# Minibinder edits against a transglycosylase SLT domain-containing protein

Target, a transglycosylase SLT domain-containing protein from Bacteroidota: MKVFVSIALLLGAFWSSAQTFTDLDTVIQHTSQGVEYTLKINKFPCDYDSSKTCISFDTLSKYVLAPKTVFQWADSIASSIGVPPKLVYEIGMNESHWPKPNDQKHLIKDGDLQIIDRTFDFMYKRLGLSGGRTRYNYLVVGIHYLKDCYNQGNGTWRQARYIYGRGRWKDPSQWTKLERHFMTKIDWKQYDK

Starting binder: MIEIDAGNGATLEIRPAEDDPEVYRIVDSYARARVEAVKQGRKSEAESLSAEQSEALDEHRSQ

All structures and binding effects described here are computed predictions, and none has been measured.

## Glu13Asn/Ser50Lys

Glu13Asn/Ser50Lys ranks lower than the starting design, which serves as the baseline. The binder's Glu13, on strand 2, pairs its backbone with target Thr38 and forms a salt bridge with target Lys40. Ser50, on helix 2, rests against target Pro67 and hydrogen-bonds to the backbone of Lys68. Asparagine removes the charge and lysine may crowd a close contact, but the mutant has no reliable pose to test either idea.

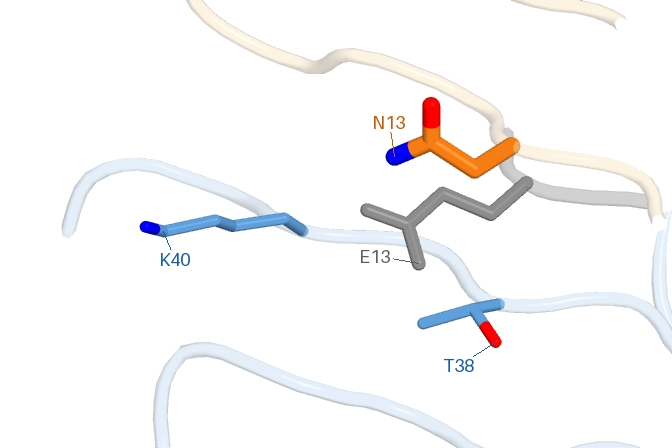
Glu13Asn beside target Thr38 and Lys40, with the old side chain in gray, the new one in orange and target residues in blue. Each close-up shows one of several predicted models, with close polar atoms joined by dashes; only those that persist from model to model count as bonds in the text.

## Glu47Gln/Leu57Tyr

Predicted binding is about the same with Glu47Gln/Leu57Tyr, so the baseline stays. On binder helix 2, neutral Gln47 gives up glutamate's salt bridge to target Lys68, keeps its contact with Tyr63 and adds Tyr136. The binder's Tyr57 lies against target Gln33, as leucine does. Elsewhere, added packing near target Val35 may offset lost contacts with Trp73 and Gln33.

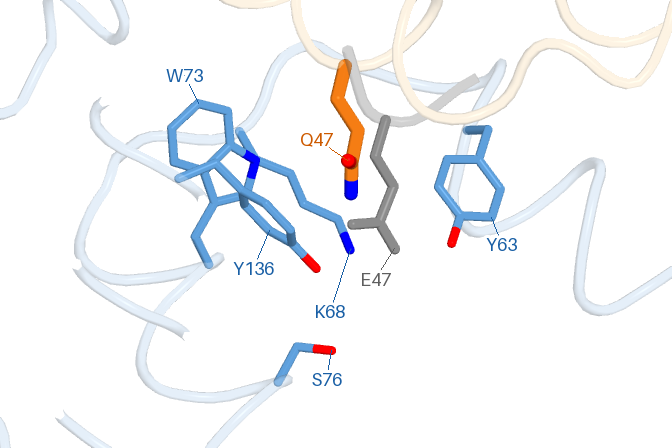
Glu47Gln with target Tyr63, Lys68, Trp73 and Tyr136.

## Val35Glu/Glu47Leu

The Val35Glu/Glu47Leu mutant is less likely to bind, by the model, and cannot be placed with confidence. In the baseline, Val35 on binder helix 1 makes a hydrophobic contact with target Val64, a poor setting for a charged glutamate. Leu47 cannot form the bridge to target Lys68, but the previous mutant tolerates that loss. Suspicion therefore leans toward Glu35, although neither edit is tested alone.

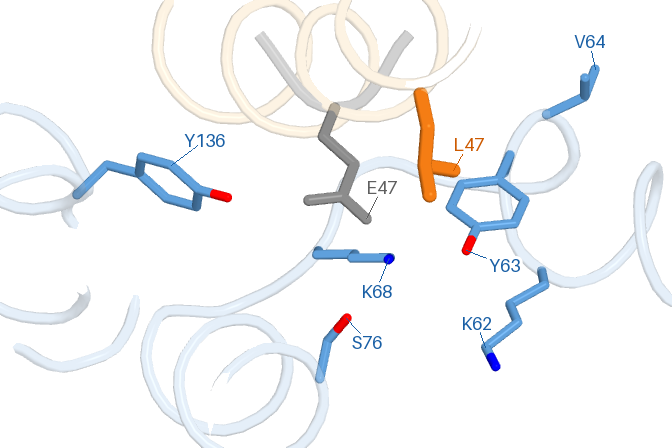
Glu47Leu overlaid on the baseline pose, near target Tyr63, Val64 and Lys68.

## Glu13Asn/Val27Phe

Glu13Asn/Val27Phe is expected to hurt, and its pose is uncertain. The binder again loses the charge that pairs with target Lys40. On helix 1, its Val27 sits against the target's Val35, where a phenyl ring may be too large despite being hydrophobic.

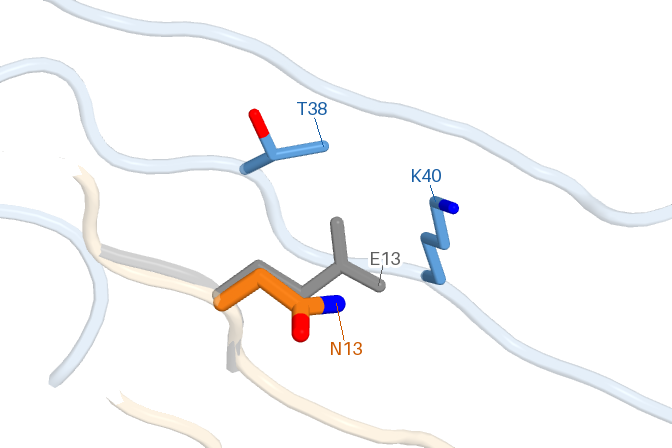
Glu13Asn overlaid on the baseline pose, beside target Thr38 and Lys40.

## Ala46Arg/Arg61Phe

The model ranks Ala46Arg/Arg61Phe below the baseline and finds no dependable pose for it. Both positions are on binder helix 2. Ala46 only grazes target Tyr63, and there may be little room for arginine. Arg61 hydrogen-bonds to the backbone of target Gln33, which a phenylalanine side chain cannot do.

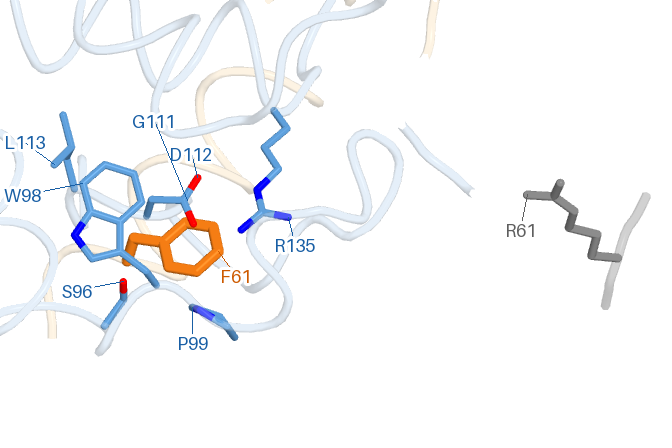
Arg61Phe overlaid on the baseline pose, with target Trp98, Pro99 and Arg135 among the residues drawn.

## Glu13Gln/Ala46Pro

Glu13Gln/Ala46Pro is predicted to impair binding, and the complex is again poorly defined. Glutamine keeps the length of the binder's Glu13 but lacks the charge for target Lys40. Proline at 46 removes a backbone hydrogen-bond donor and could distort binder helix 2. Every mutant that neutralizes Glu13 ranks lower, which suggests the salt bridge matters, though each carries a second edit.

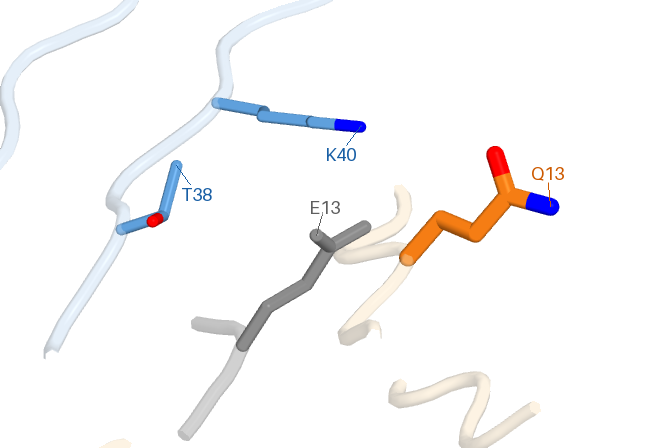
Glu13Gln overlaid on the baseline pose, beside target Thr38 and Lys40.

## Ser54Gly/Glu55Leu

Ser54Gly/Glu55Leu ranks level with the baseline and is not carried forward. On binder helix 2, Gly54 retains a backbone hydrogen bond to target Gln33 but loses serine's side-chain bonds to Gln33 and Gln104. Leu55 finds no lasting partner, whereas Glu55 touches target Lys105. The binder's Glu47 bridge to target Lys68 and its Ala51 contact with Trp73 also disappear. These contacts seem dispensable in this design.

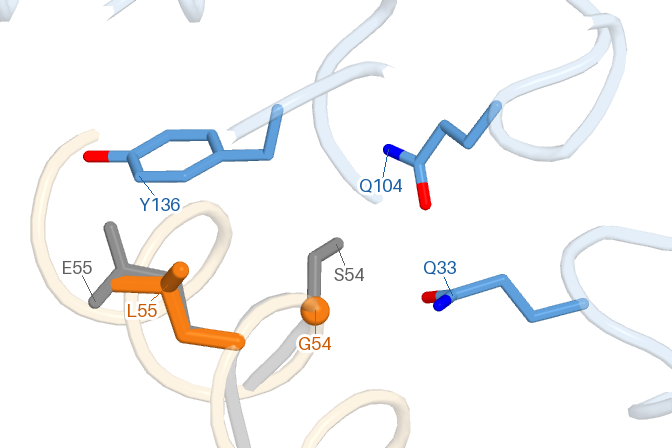
Ser54Gly/Glu55Leu with the old binder overlaid on the new pose, showing target Gln33, Gln104 and Tyr136.

## Ala10Trp/Arg15Tyr

By the model, Ala10Trp/Arg15Tyr is less likely to bind than the baseline. Both edits fall on binder strand 2. Ala10 lightly touches target Leu39, Lys40, Ile41 and Leu60, and tryptophan may not fit among them. Arg15 pairs with target Glu36 through its backbone, which tyrosine could in principle also do. With no trustworthy pose, the cause remains open.

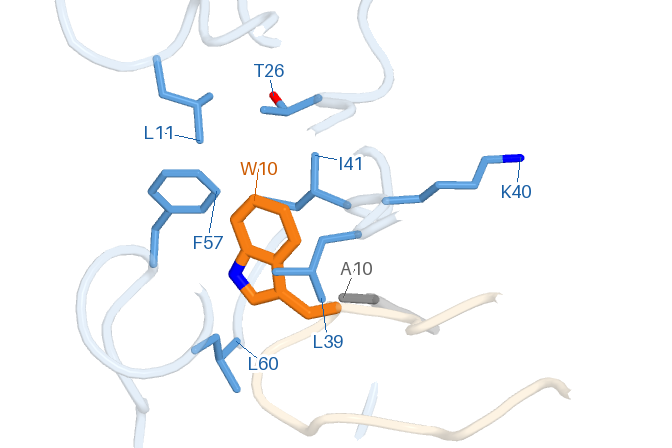
Ala10Trp among target Leu39, Lys40, Ile41 and Leu60.

## Ala6Ile/Glu47Val

Ala6Ile/Glu47Val is predicted to improve binding and becomes the new baseline. On binder strand 1, Ala6 hardly reaches target Ile55 and Leu60, while the longer Ile6 settles against Leu60. On helix 2, Val47 trades the salt bridge with target Lys68 for packing across Tyr63, Trp73 and Ser76. Both edits put branched hydrocarbon next to nonpolar target side chains, a plausible source of the gain, though their shares cannot be separated.

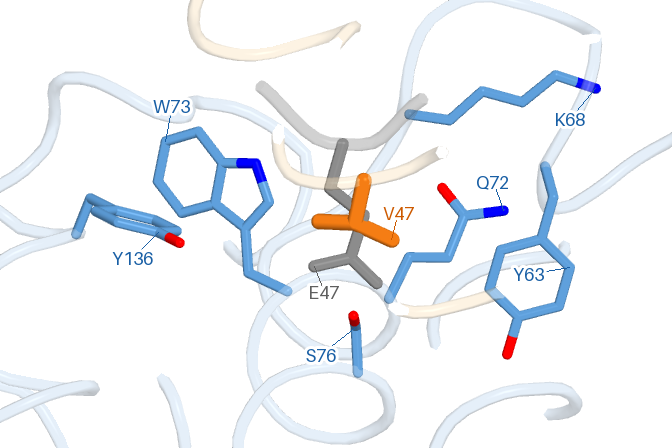
Glu47Val with target Tyr63, Lys68, Trp73 and Ser76.

## Asn8Ile/Val27Lys

Against the new baseline, Asn8Ile/Val27Lys ranks far lower and yields no credible pose. The binder's Asn8 now only brushes target Asp49, but it lies in the loop before strand 2, where asparagine may suit the turn better than isoleucine. Lys27 brings a charge to the binder's hydrophobic contact with target Val35. Together with the phenylalanine mutant, this hints that position 27 needs a compact nonpolar residue.

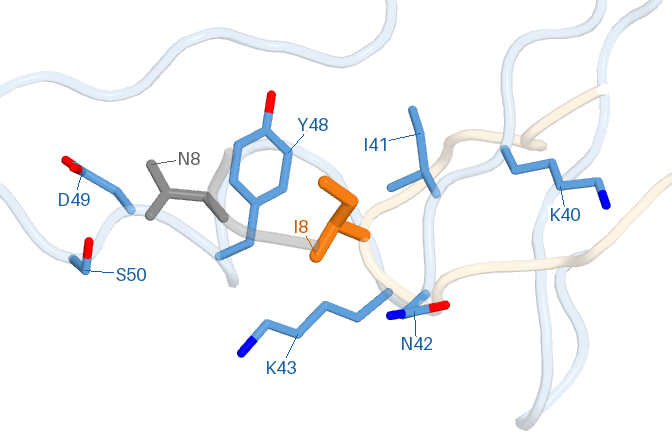
Asn8Ile overlaid on the baseline pose, near target Asn42, Tyr48 and Asp49.

## Ala10Ser/Arg34Phe

Ala10Ser/Arg34Phe is expected to hurt badly, and the binder's placement becomes uncertain. Arg34, on binder helix 1, hydrogen-bonds to the backbone of target Val64, and phenylalanine has no donor to replace it. Ser10 adds a hydroxyl near the nonpolar target residues Ile41 and Leu60. Either change could be responsible.

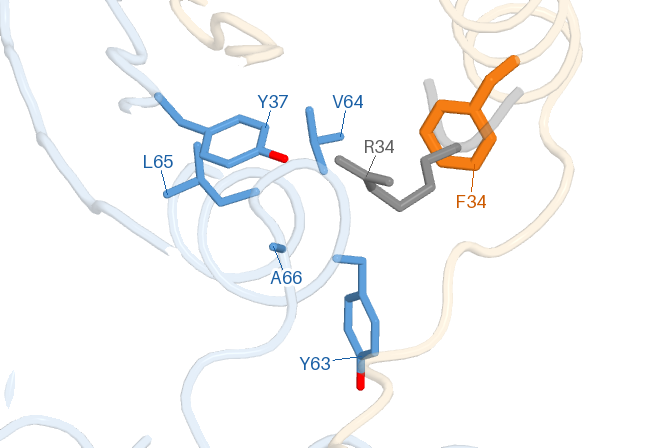
Arg34Phe overlaid on the baseline pose, beside target Tyr63, Val64 and Leu65.

## Lys43His/Ala51Ile

Lys43His/Ala51Ile ranks higher, and both edits join Ile6 and Val47 in the baseline. On binder helix 2, His43 keeps lysine's contact with target Tyr63. Ala51 has no stable partner at this stage, whereas Ile51 reaches target Val70, Trp73 and Arg135. The binder's Ser48 also gains hydrogen bonds to the backbone of target Arg135 and Tyr136. Filling a largely nonpolar space with isoleucine is a reasonable explanation, but histidine may contribute too.

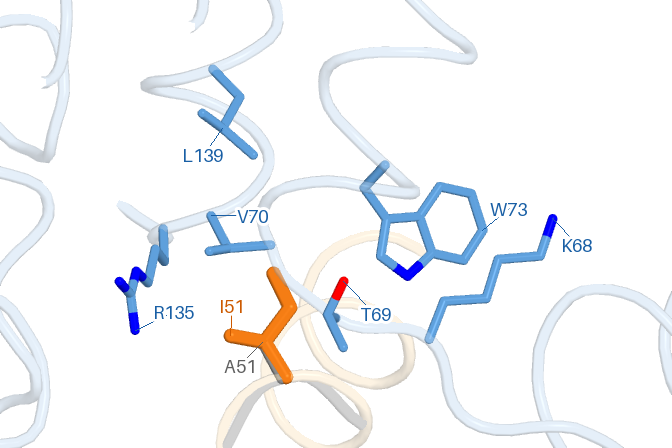
Ala51Ile with the old binder overlaid on the new pose, showing target Val70, Trp73 and Arg135.

## Val38Ile/Ser54Asp

The model finds Val38Ile/Ser54Asp much less likely to bind. On binder helix 1, Ile38 keeps valine's contacts with target Ile55, Tyr63 and Val64 and adds Thr59. Asp54 still touches target Gln33 and Thr69 but loses its backbone hydrogen bond to Gln33. The binder's Ser50 loses its bond to target Lys68, and its Pro16 and Leu57 lose packing, while Gly9 and Leu12 gain contacts. The larger side chains may shift the binder, but these mixed changes do not clearly explain so large a drop.

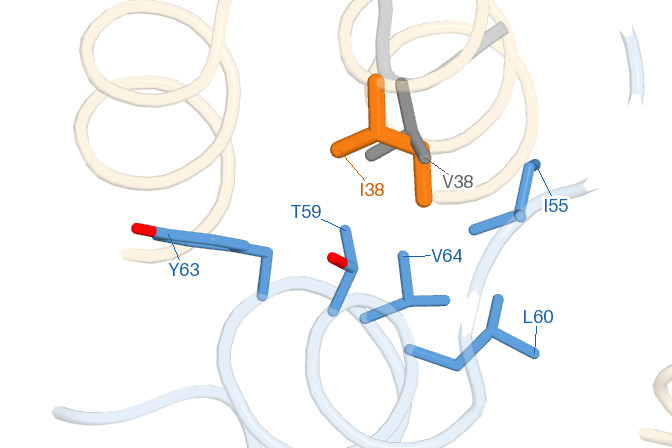
Val38Ile among target Ile55, Thr59, Tyr63 and Val64.

## Ile14Asn/Glu55Gln

A large loss of binding is predicted for Ile14Asn/Glu55Gln, which has no well-defined pose. Ile14, on binder strand 2, lies against the ring of target Tyr37, a contact that polar asparagine should make poorly. In this baseline the binder's Glu55 touches target Pro101 and forms a salt bridge with Arg135, which glutamine cannot retain. The earlier tolerance of leucine at 55 comes from a design without that bridge, so it does not clear this edit.

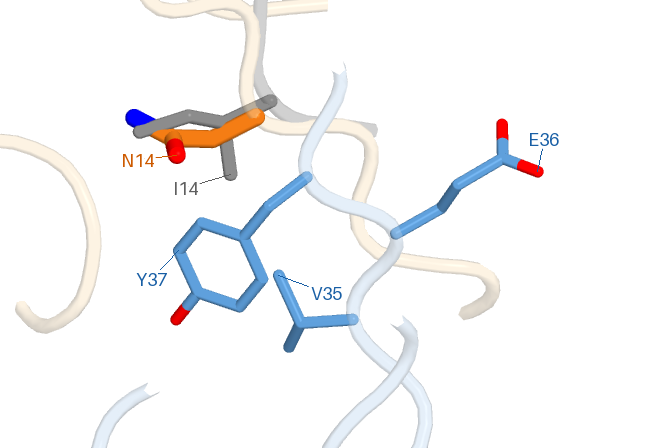
Ile14Asn overlaid on the baseline pose, beside target Val35, Glu36 and Tyr37.

## Ser44Trp/Ser54His

Ser44Trp/Ser54His ranks far below the baseline. On binder helix 2, Trp44 exchanges serine's hydrogen bond to the backbone of target Ser130 and its contact with Tyr136 for packing against Ser130, Gly131 and Thr134. His54 keeps the bonds to target Gln33 and spreads onto Pro67 and Lys68. Farther away, the binder's Ile6 moves from target Leu60 to Tyr63, Asn8 leaves Cys54, and Arg34 switches from Val64 to Leu65. The added bulk seems to displace the binder, fitting a pattern at 54 where glycine is tolerated and both mutants with larger residues rank far lower.

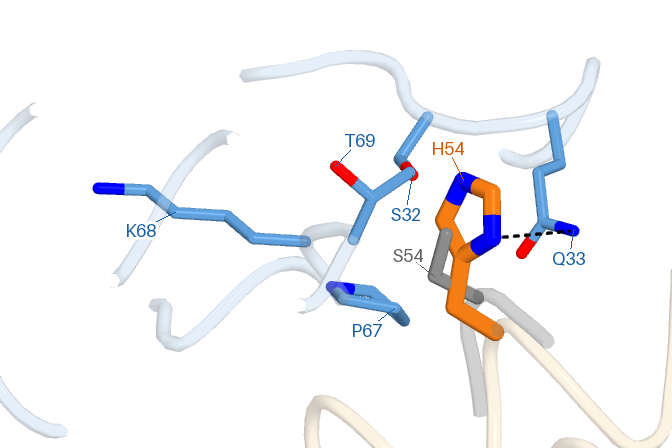
Ser54His with target Gln33, Pro67, Lys68 and Thr69.

## Ser48Asp/Asp58Ser

Ser48Asp/Asp58Ser is expected to help greatly and is carried forward. On binder helix 2, Asp48 keeps serine's hydrogen bonds to the backbone of target Arg135 and Tyr136 and adds packing against Thr134 and Arg135. A carboxylate is a strong acceptor for backbone amides, which may explain the gain, though the edit is not isolated. Ser58 gives up aspartate's bond to target Gln33, and the binder's Ser54 and Leu57 each lose a contact there too. In exchange, its Ser50 bonds to target Trp73 and its Ser54 to the backbone of Lys68.

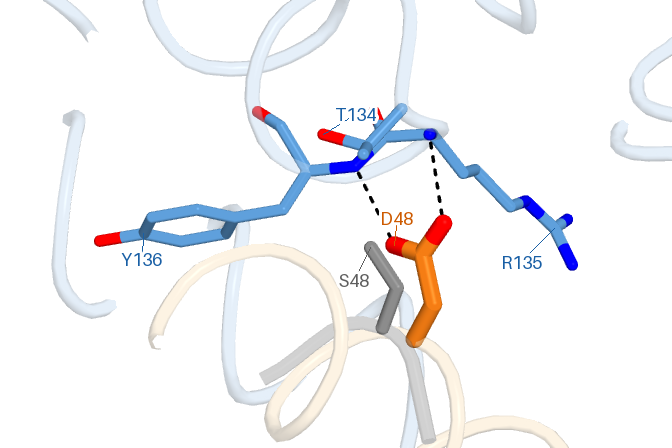
Ser48Asp beside target Thr134, Arg135 and Tyr136.

## The final design

The best design overall carries Ala6Ile/Lys43His/Glu47Val/Ser48Asp/Ala51Ile/Asp58Ser. It ranks far higher than the start and has a confidently predicted interface.

Final sequence: MIEIDIGNGATLEIRPAEDDPEVYRIVDSYARARVEAVKQGRHSEAVDLSIEQSEALSEHRSQ

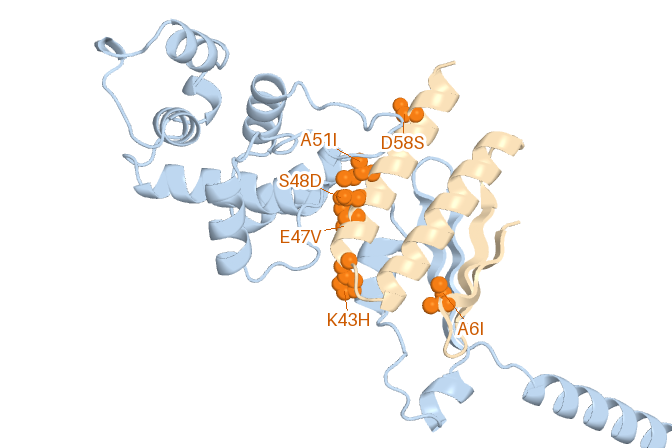
The whole final complex, with the target in pale blue, the binder in pale orange and side chains that differ from the start as orange spheres.

## What the target wants from a binder

The predictions favor a binder whose strand 2 and flanking loops pair backbone to backbone with the target from Gly34 to Asn42. Along that strand, they favor an acidic residue at 13 for target Lys40 and hydrophobic residues at 12 and 14 for Tyr37. Branched nonpolar side chains suit binder position 6 against target Leu60, position 27 against target Val35, and positions 35 and 38 against Val64. The binder's Arg34 and Arg61 supply hydrogen bonds to the target backbone.

On helix 2, the favored pattern is valine at 47 and isoleucine at 51, covering target Tyr63, Val70 and Trp73, with histidine at 43 also on Tyr63. Aspartate at 48 meets the backbone of target Arg135 and Tyr136, and glutamate at 55 pairs with the Arg135 side chain. The initial salt bridge to target Lys68 and the bond from binder position 58 to Gln33 appear expendable.

The predictions argue against enlarging the binder's small residues at 10, 44, 46, 50 and 54, placing charged or polar groups at 14, 27 or 35, neutralizing Glu13, or replacing Arg34 or Arg61 with phenylalanine. Because every mutant carries two edits, these preferences for individual positions remain inferences.